# A Three-Helix Minibinder Against the Lipoprotein LptE

The target was the LPS assembly lipoprotein LptE from Thiomicrorhabdus, possibly a single domain of it. LptE proteins help place lipopolysaccharide in the bacterial outer membrane. The binder was a minibinder of 66 residues.

Target sequence: MTTKRSTRWYRFGFILVWAALLSACSFQLRGTGAQTGVLQKVYVEELDGLDYDLRRAILSHWPDGGIQLATSLKEAQVTVSLGQPEFRQRRTARSGQGDTTAELLSLSIAYSLYAEKNDRLLSAGRLQVQRDRQLQPDAVLASEAELKSLRGQMSQALADKLLFKVHSDYSTYLKARKGGSAQ

Starting binder sequence: ESEEELVIRVGKELKRMEGDPARQVRYLEEVLKGEEKYSPSVVAMLRSKKRYLQTEAAQQQAAAAQ

Computed backbone of the complex, before any changes:
């Protein structure tokens, strides 16, 4: 009686289970999104040299908005070139004693968006956010803390506008390519 | 409606509702009812935008109550 018969069906079943597990792991590769043409990877030129509040806002907000920040333009679907943000305070009201009692705060930035590894300009322009504030002349330290907080919030709002602009302009580019390439 | 056309339409509608973040939130909630049709990247962007606008709506209402 031969009792050493190899059970090929048991090994075959084990191999099939391992193959299924390997296939499941490959579904988690990030390349699938790029195959659909939807925006996933963005490179921001000279991000390390960007204004701290705006840089931090981009780093914290854009990944939550479905964007991976690429380390080079070679990996990116869109390259973003930014100027430094321009912050302005304009006095809008004064007290009877000449103290400023209201201001208009403005934060703006010049941008350019590129596709095809910087070979195709998608758009260029300027984005802006504004905030009104009221001042109490007798509360200088509180006024400075409020200003710092408002600049942070305005930087977050500007980063959000940029994020949506990148998505929108890339979607317009893809639509134009599909229409133009439908030969 | 393609996903690209959706993103473009959402941008136009949110701009039309500029200054009314509560209305913008309600619009995005309607868009997100169909979220299973969209890529994870677009859904994440729409949810992030909605969350930001909810914060703005709350801040606007708090300021009006003062």
């Amino acid at each position: 009686m031969t009792t050493k018969r190899s059970t090929r069906w048991y090994r075959f079943g084990f191999i099939l289970v391992w193959a299924a597990l390997l296939s499941a792991c490959s579904f988690q590769l990030r390349g699938t999104g790029a195959q659909t043409g939807v925006l996933q990877k963005v490179y921001v030129e000279e991000l390390d040299g960007l204004d701290y509040d705006l840089r931090r806002a981009i780093l914290s907000h854009w990944p939550d908005g479905g964007i991976q920040l690429a380390t080079s333009l070679k990996e990116a679907q869109v390259t973003v070139s930014l100027g430094q943000p321009e912050f302005r305070q304009r006095r809008t009201a004064r007290s009877g004693q000449g103290d400023t009692t209201a201001e208009l705060l403005s934060l703006s930035i010049a941008y350019s968006l590129y596709a095809e590894k910087n070979d195709r300009l998608l758009s260029a322009g300027r984005l802006q956010v504004q905030r009104d504030r009221q001042l109490q002349p007798d509360a200088v330290l509180a006024s400075e803390a409020e200003l710092k907080s408002l600049r942070g919030q305005m930087s977050q709002a500007l980063a959000d506008k940029l994020l949506f602009k990148v998505h929108s302009d890339y979607s317009t580019y893809l639509k134009a390519r599909k229409g133009g390439s439908a030969q | 409606e393609s996903e690209e056309e959706l993103v473009i339409r959402v941008g136009k509608e949110l701009k039309r509702m500029e200054g009314d973040p509560a209305r913008q939130v309600r619009y995005l909630e309607e868009v997100l009812k169909g979220e299973e049709k969209y890529s994870p990247s677009v859904v994440a962007m729409l949810r992030s935008k909605k969350r930001y606008l909810q914060t703005e709506a709350a801040q606007q209402q708090a300021a009006a109550a003062q």

The site on the target combined helical segments, around Asp64 and from Asp160 to Lys178, with two loops, Gly37 to Gln40 and Gly66 to Gln68. It offered acids (Asp64, Asp160), lysines (Lys161, Lys175, Lys178), greasy or aromatic groups (Val38, Leu163, Phe164, Leu174) and small or polar residues between them. The binder residues discussed below lay mostly on its first and third helices.

The structures were computed, and each change in binding was a prediction, not a measurement. At the outset the model gave no trustworthy placement of the binder on the target. Each step altered the best design so far, called the template.

## 1. S39Y and S41Y

This step made two swaps, S39Y in a loop and S41Y at the start of the third helix. Regarding the target, the double variant was predicted to be a worse binder than the template, which stayed unchanged. Both swaps replaced a small hydroxyl side chain with a large aromatic one. Neither the serines nor the tyrosines had a reliably modelled position, so the contacts could not explain the result, nor could the two swaps be told apart.

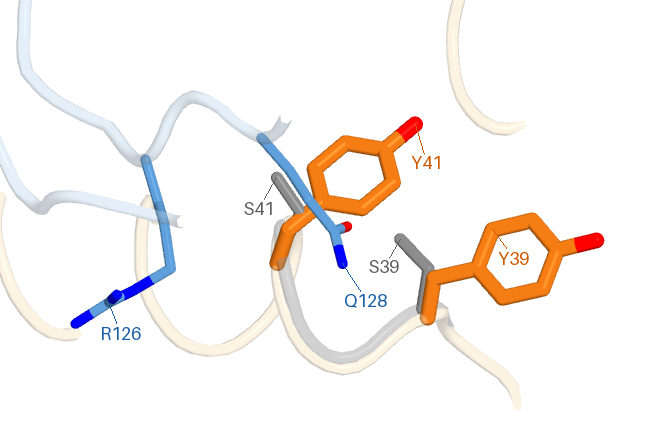
Close-up of S39Y and S41Y near target residues Arg126 and Gln128, with the old binder laid onto the new pose; old side chains are gray, new ones orange and target residues blue. Each close-up shows one of several predicted models, with close polar atoms joined by dashes; the discussion ignores those that don't recur across predictions.

## 2. V7I

The swap V7I lengthened a greasy side chain on the first helix by one carbon. For the binder carrying V7I, the association with the target was predicted to be disfavored relative to the template, so Val7 was kept. Isoleucine is as hydrophobic as valine in kind, only bulkier. With no dependable pose before or after, there were no contacts from which to say whether the extra bulk was at fault.

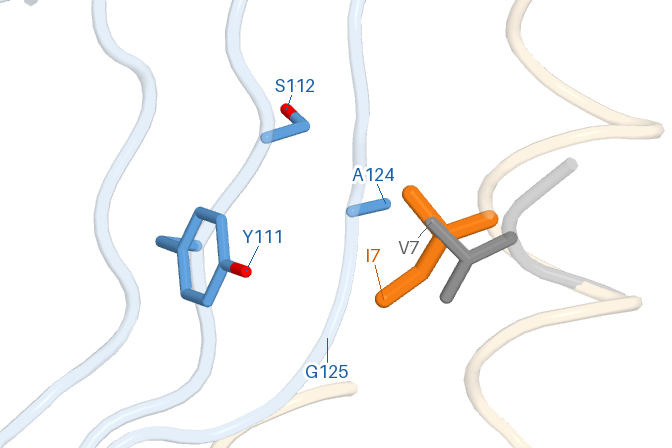
Close-up of V7I near target residues Tyr111, Ser112, Ala124 and Gly125, with the old binder laid onto the new pose.

## 3. E5D

The swap E5D shortened an acidic side chain on the first helix while keeping its negative charge. Under E5D, predicted affinity for the target held roughly steady, and the template retained Glu5. The preserved charge may be why so little changed, but the model placed neither version firmly enough to test that idea.

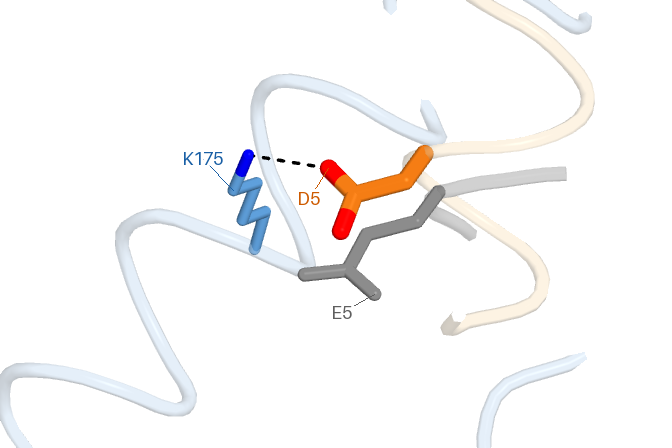
Close-up of E5D near target residue Lys175.

## 4. A44L

The swap A44L put a large greasy side chain where the third helix had a very small one. Regarding the target, the A44L variant was predicted to be a worse binder than the template, and Ala44 stayed. Leucine needs more room than alanine, and crowding is one possible reason. The uncertain poses gave no contacts to confirm it.

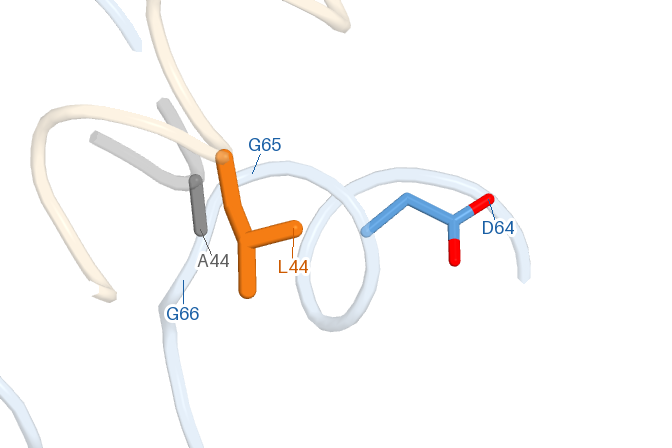
Close-up of A44L near target residues Asp64, Gly65 and Gly66.

## 5. V7L

The swap V7L returned to position 7 with another larger hydrophobic side chain. For the binder carrying V7L, the association with the target was predicted to be disfavored relative to the template, which kept Val7. Leucine and isoleucine thus fared alike here. Both are bulkier than valine, so size may matter at this position, although neither variant had a pose that could show how.

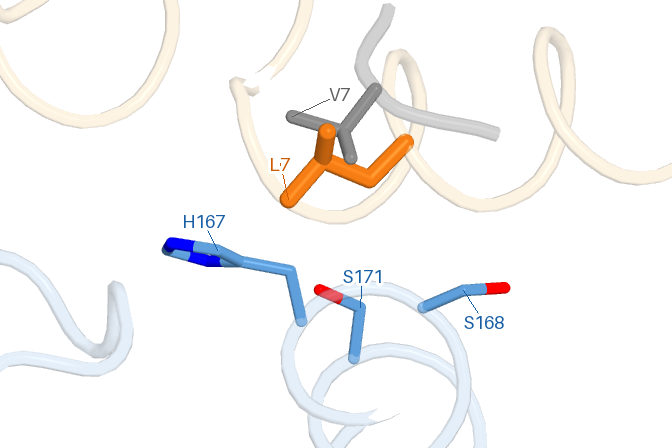
Close-up of V7L near target residues His167, Ser168 and Ser171.

## 6. E3Q and S41T

This step joined E3Q, which removed a negative charge near the start of the first helix, to S41T, which added a methyl group at the start of the third. Under E3Q and S41T, predicted affinity for the target went up, and the pair became part of the template. The complex could now be modelled with some assurance. Thr41 lay against the target's Val38 and Gly66, while Gln3 made only a slight contact with Val38. Threonine's added methyl could suit greasy Val38, but the swaps were made together and their shares remain unknown.

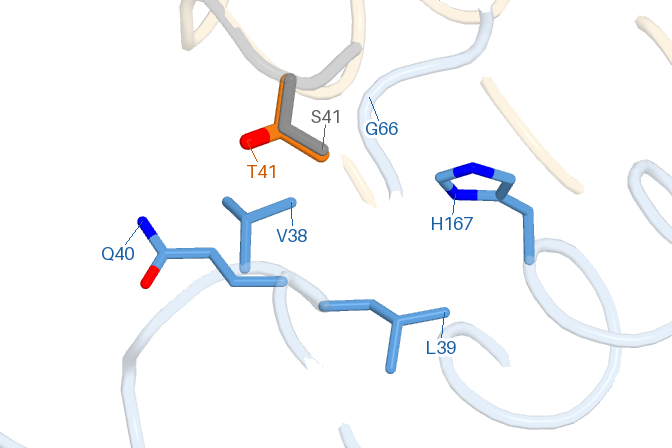
Close-up of S41T near target residues Val38, Leu39, Gln40, Gly66 and His167.

## 7. Q59E

The swap Q59E exchanged a neutral amide for an acid far along the third helix. Regarding the target, the Q59E variant was predicted to be a worse binder than the template, so Gln59 remained. In the template, Gln59 had only a marginal contact with the target's Gln153, and the variant had no reliable pose. So slight a contact does not account for the loss.

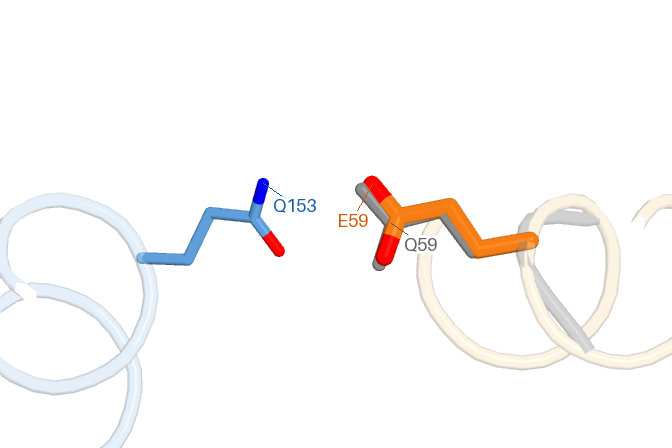
Close-up of Q59E near target residue Gln153, with the variant laid onto the earlier design's pose.

## 8. R51A

The swap R51A cut a long, positively charged side chain on the third helix back to a methyl group. For the binder carrying R51A, the association with the target was predicted to be strongly disfavored relative to the template, and Arg51 was retained. Arg51 had come near the target's Asp64, and the variant's placement was unreliable. Losing a positive charge near an acid plausibly hurt, yet the modelled contact was too slight to explain so large a drop by itself.

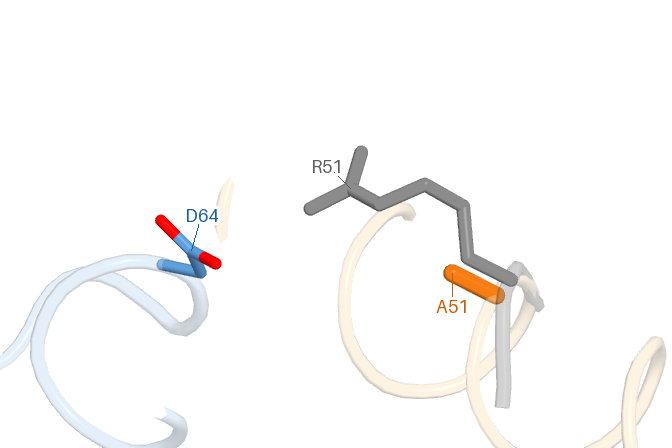
Close-up of R51A near target residue Asp64, with the variant laid onto the earlier design's pose.

## 9. E5L

The swap E5L replaced the acid at position 5 with a greasy side chain. Under E5L, predicted affinity for the target went down sharply, and the template kept Glu5. There, Glu5 had rested against the target's Lys175 and formed a salt bridge with it. Leucine has no charge to offer a lysine, which probably contributed to the loss. The variant itself could not be placed with confidence.

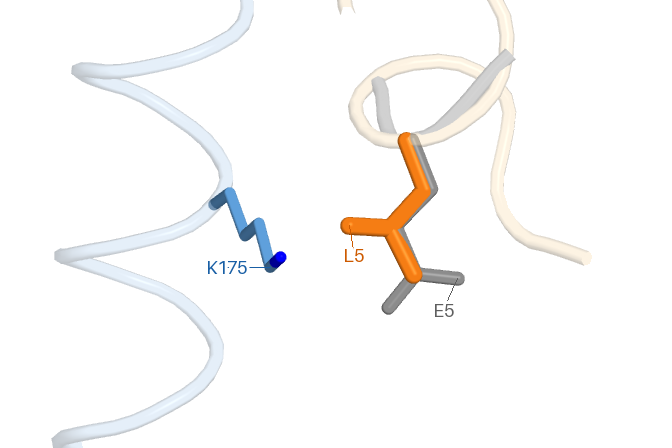
Close-up of E5L near target residue Lys175, with the variant laid onto the earlier design's pose.

## 10. T41Q

The swap T41Q gave position 41 a longer side chain ending in an amide. Regarding the target, the T41Q variant was predicted to be a better binder than the template, and Gln41 was carried forward. Thr41 had touched the target's Val38 and Gly66. Gln41 kept both contacts and added Gln40. Its greater length and polarity probably suited this loop region, where a polar residue sits among small and greasy ones.

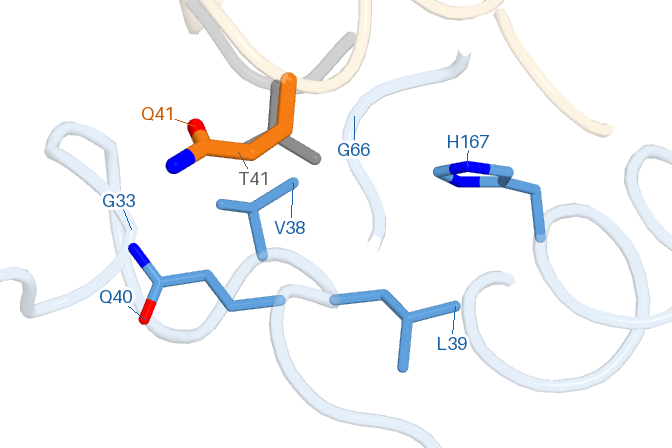
Close-up of T41Q near target residues Gly33, Val38, Leu39, Gln40, Gly66 and His167.

## 11. G11F and Q41E

This step paired G11F, which placed an aromatic ring on the first helix where there had been no side chain, with Q41E, which made the new glutamine an acid. For the binder carrying both, the association with the target was predicted to be strongly disfavored relative to the template, which kept Gly11 and Gln41. Gly11 had lightly met the target's Phe164, and Gln41 had held Val38, Gln40 and Gly66. The variant had no dependable pose. Bulk at position 11 or charge at position 41 could have been responsible, and this test could not separate them.

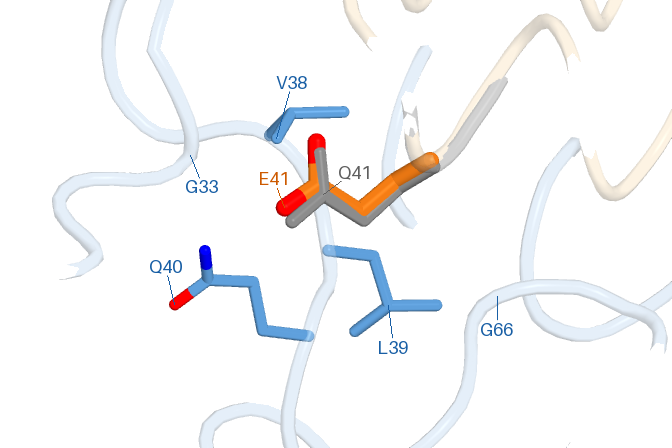
Close-up of Q41E near target residues Gly33, Val38, Leu39, Gln40 and Gly66, with the variant laid onto the earlier design's pose.

## 12. E5Y

The swap E5Y tried a large aromatic side chain in place of the acid at position 5. Under E5Y, predicted affinity for the target fell steeply, and Glu5 stayed in the template. Glu5 had again been lying against the target's Lys175, a contact no longer supported by a reliable pose. Tyrosine, like leucine before it, lacks the negative charge that would favor a neighboring lysine, and that shared lack is the likeliest reason.

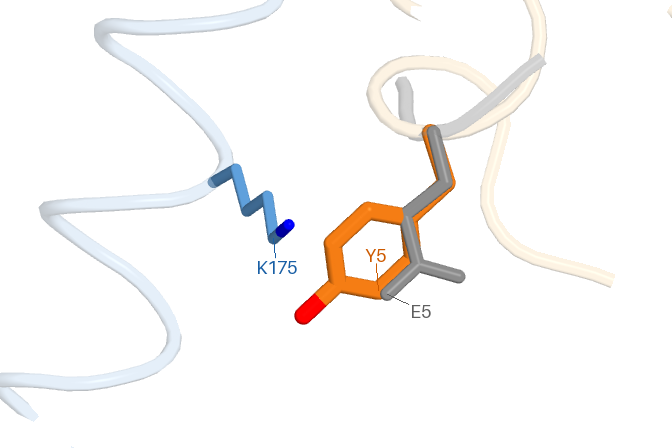
Close-up of E5Y near target residue Lys175, with the variant laid onto the earlier design's pose.

## 13. I8E and Q41E

This step set I8E, a greasy side chain turned acidic on the first helix, beside a second use of Q41E. Regarding the target, the double variant was predicted to be a far worse binder than the template, so Ile8 and Gln41 remained. Ile8 had packed against the target's Ser171 and Thr172, and Gln41 against Val38, Gln40 and Gly66. No trustworthy pose survived. Giving up a hydrophobic contact may have been costly, but Q41E was present too, so the blame stays shared.

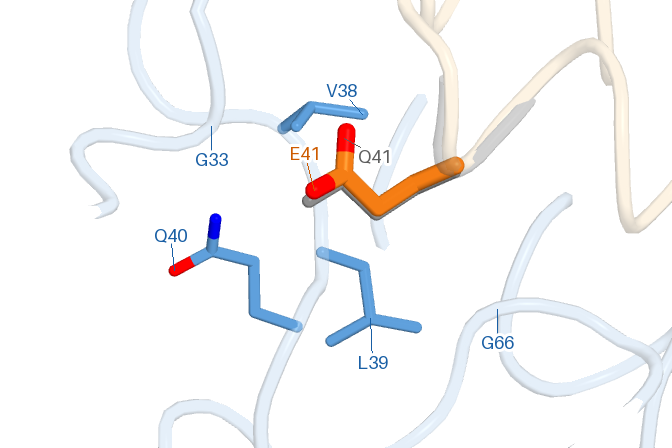
Close-up of Q41E near target residues Gly33, Val38, Leu39, Gln40 and Gly66, with the variant laid onto the earlier design's pose.

## 14. K49F

The swap K49F traded a positive charge on the third helix for an aromatic ring. For the binder carrying K49F, the association with the target was predicted to be strongly favored over the template, and Phe49 was adopted. Lys49 had formed a salt bridge with the target's Asp160. Phe49 gave that up but still touched Asp160 and reached Lys161 and Phe164 as well. Elsewhere, Tyr52 gained contact with Lys161, and Gln59 with Arg131. Aromatic contact with Phe164 probably outweighed the lost charge pair.

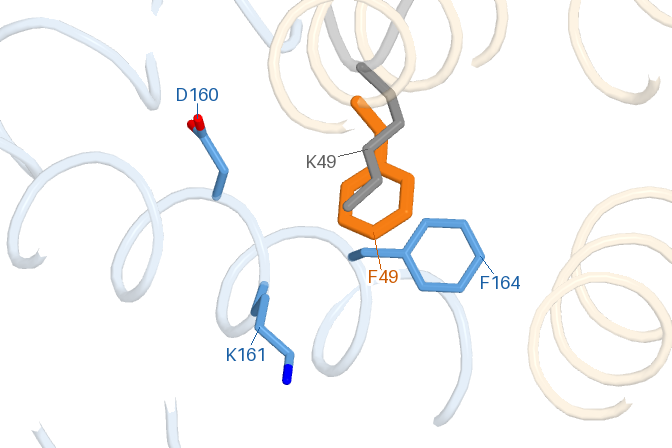
Close-up of K49F near target residues Asp160, Lys161 and Phe164.

## 15. Y52H

The swap Y52H replaced a phenol ring on the third helix with the smaller, more polar imidazole. Under Y52H, predicted affinity for the target held about steady, and the template kept Tyr52. Tyr52 had lain against the target's Ala157, Asp160 and Lys161. His52 instead met His61 and Asp160 and hydrogen-bonded to Asp64 and Asp160. The binder also shifted: Glu5 and Glu18 gained salt bridges with Lys175 and Lys161, while Val7, Val10 and Ser39 lost contacts with Ser168, Phe164 and Val38. These gains and losses may have roughly cancelled.

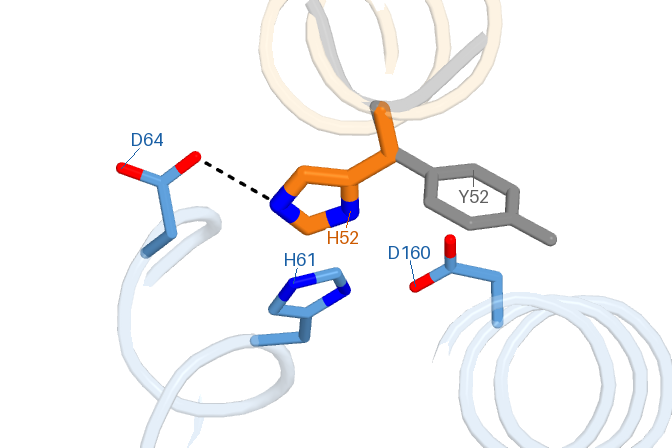
Close-up of Y52H near target residues His61, Asp64 and Asp160, with the old binder laid onto the new pose.

## 16. E4R

The swap E4R reversed the charge at position 4 of the first helix. Regarding the target, the E4R variant was predicted to be a far worse binder than the template, which retained Glu4. Glu4 had touched the target's Gly37, Ser171 and Leu174 and formed a salt bridge with Lys178. Arg4 still met Ser171 and Leu174 but now sat close to Lys178 with a like charge, and Glu5 lost its contact with Lys175. Replacing attraction with repulsion is the natural inference.

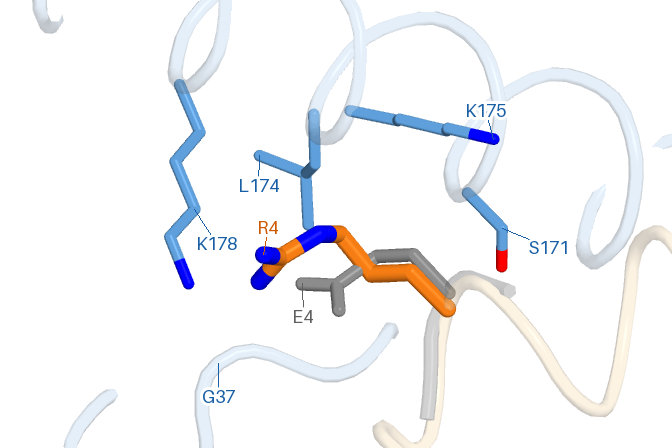
Close-up of E4R near target residues Gly37, Ser171, Leu174, Lys175 and Lys178.

## 17. S48F

The swap S48F put an aromatic ring beside Phe49 in place of a small hydroxyl side chain. For the binder carrying S48F, the association with the target was predicted to be strongly favored over the template, and Phe48 was carried forward. Ser48 had only grazed the target's His61, Asp64, Gly65 and Asp160. Phe48 packed against Gly65, Asp160, Leu163, Phe164 and His167. The pose shifted, and the first helix exchanged some contacts for others, with Ile8 gaining Leu174 and Lys178. The large new hydrophobic and aromatic contact probably drove much of the gain.

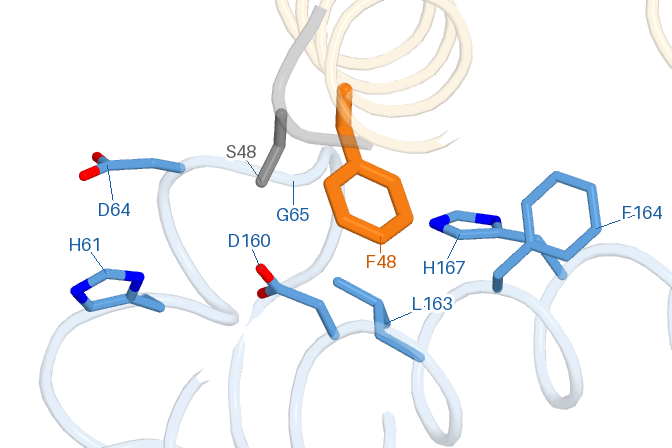
Close-up of S48F near target residues His61, Asp64, Gly65, Asp160, Leu163, Phe164 and His167.

## 18. E4W and A44T

This step combined E4W, an acid changed to a large aromatic, with A44T, a modest enlargement on the third helix. Under E4W and A44T, predicted affinity for the target dropped heavily, and the template kept Glu4 and Ala44. Glu4 had packed on the target's Leu174 and paired with Lys178. Trp4 touched Gly37 and Lys178 without a charge to offer. Thr44 packed on Gly66, where Ala44 had only skimmed Asp64, Gly65 and Gly66. Lys15 also lost its hydrogen bond to Thr172. The lost salt bridge may have mattered, but A44T could have contributed.

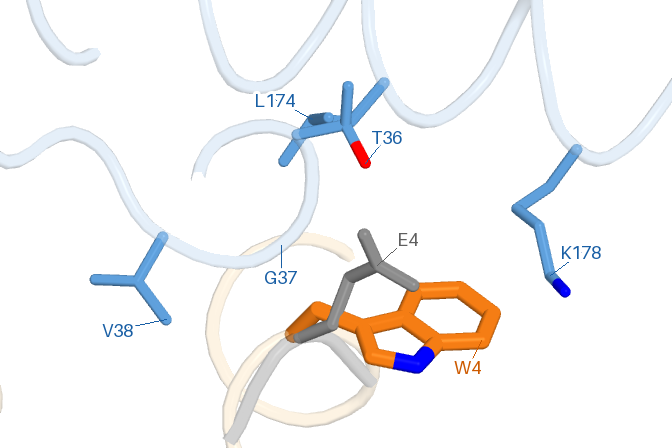
Close-up of E4W near target residues Thr36, Gly37, Val38, Leu174 and Lys178.

## The final design

The best design was the template left by S48F. It differed from the start by E3Q, S41Q, S48F and K49F, and was predicted to bind far better, with a confidently modelled interface.

Final binder sequence: ESQEELVIRVGKELKRMEGDPARQVRYLEEVLKGEEKYSPQVVAMLRFFKRYLQTEAAQQQAAAAQ

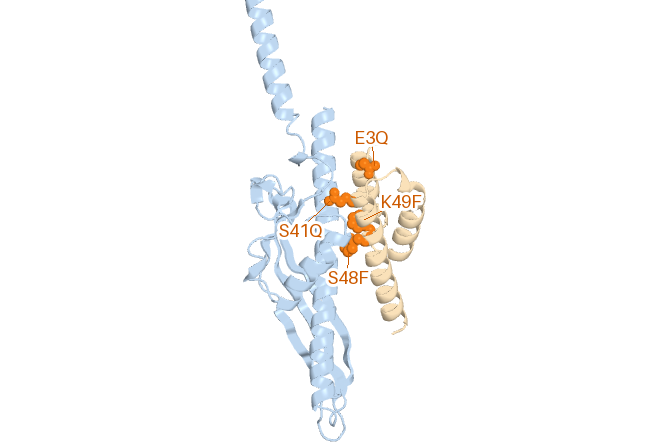
The whole final complex, with the target pale blue, the binder pale orange and the side chains that differ from the start shown as orange spheres.

## What this target wants from a binder

The predictions favor an aromatic patch on the binder's third helix. Phe48 and Phe49 both packed on the target's Phe164 and His167, and Phe48 also reached Leu163. Tyr52 and Leu53 added contacts with Phe164. At position 52 histidine did about as well as tyrosine, though it was tested before Phe48 was present.

The first helix is favored when it carries acids toward the target's lysines. In the final model, Glu4 and Glu5 both formed salt bridges with Lys178. Reversing the charge at position 4 was costly, and so was a neutral leucine or tyrosine at position 5. Aspartate at position 5 looked tolerable, but only in an early, poorly placed model. Nearby, Ile8 supplied greasy contact with Leu174. Its acidic replacement fared badly only in company with Q41E, so that lesson is tentative.

At position 41, a neutral polar side chain of some length is favored. Glutamine was predicted to improve on threonine, and in the final model it packed on Gln40 and Gly66 and hydrogen-bonded to the backbone of Gln40. Glutamate there appeared only in poor pairs, and tyrosine only beside S39Y, so both warnings are provisional.

Arg51 is best kept, although its contacts do not fully show why. Valine at position 7 and glutamine at position 59 also did better than the alternatives tried. Alanine at position 44 is the safer choice: leucine was predicted to be worse, while threonine was tested only alongside E4W. Above all, the predictions advise against giving up negative charge near Lys175 and Lys178, and favor broad aromatic contact around Phe164.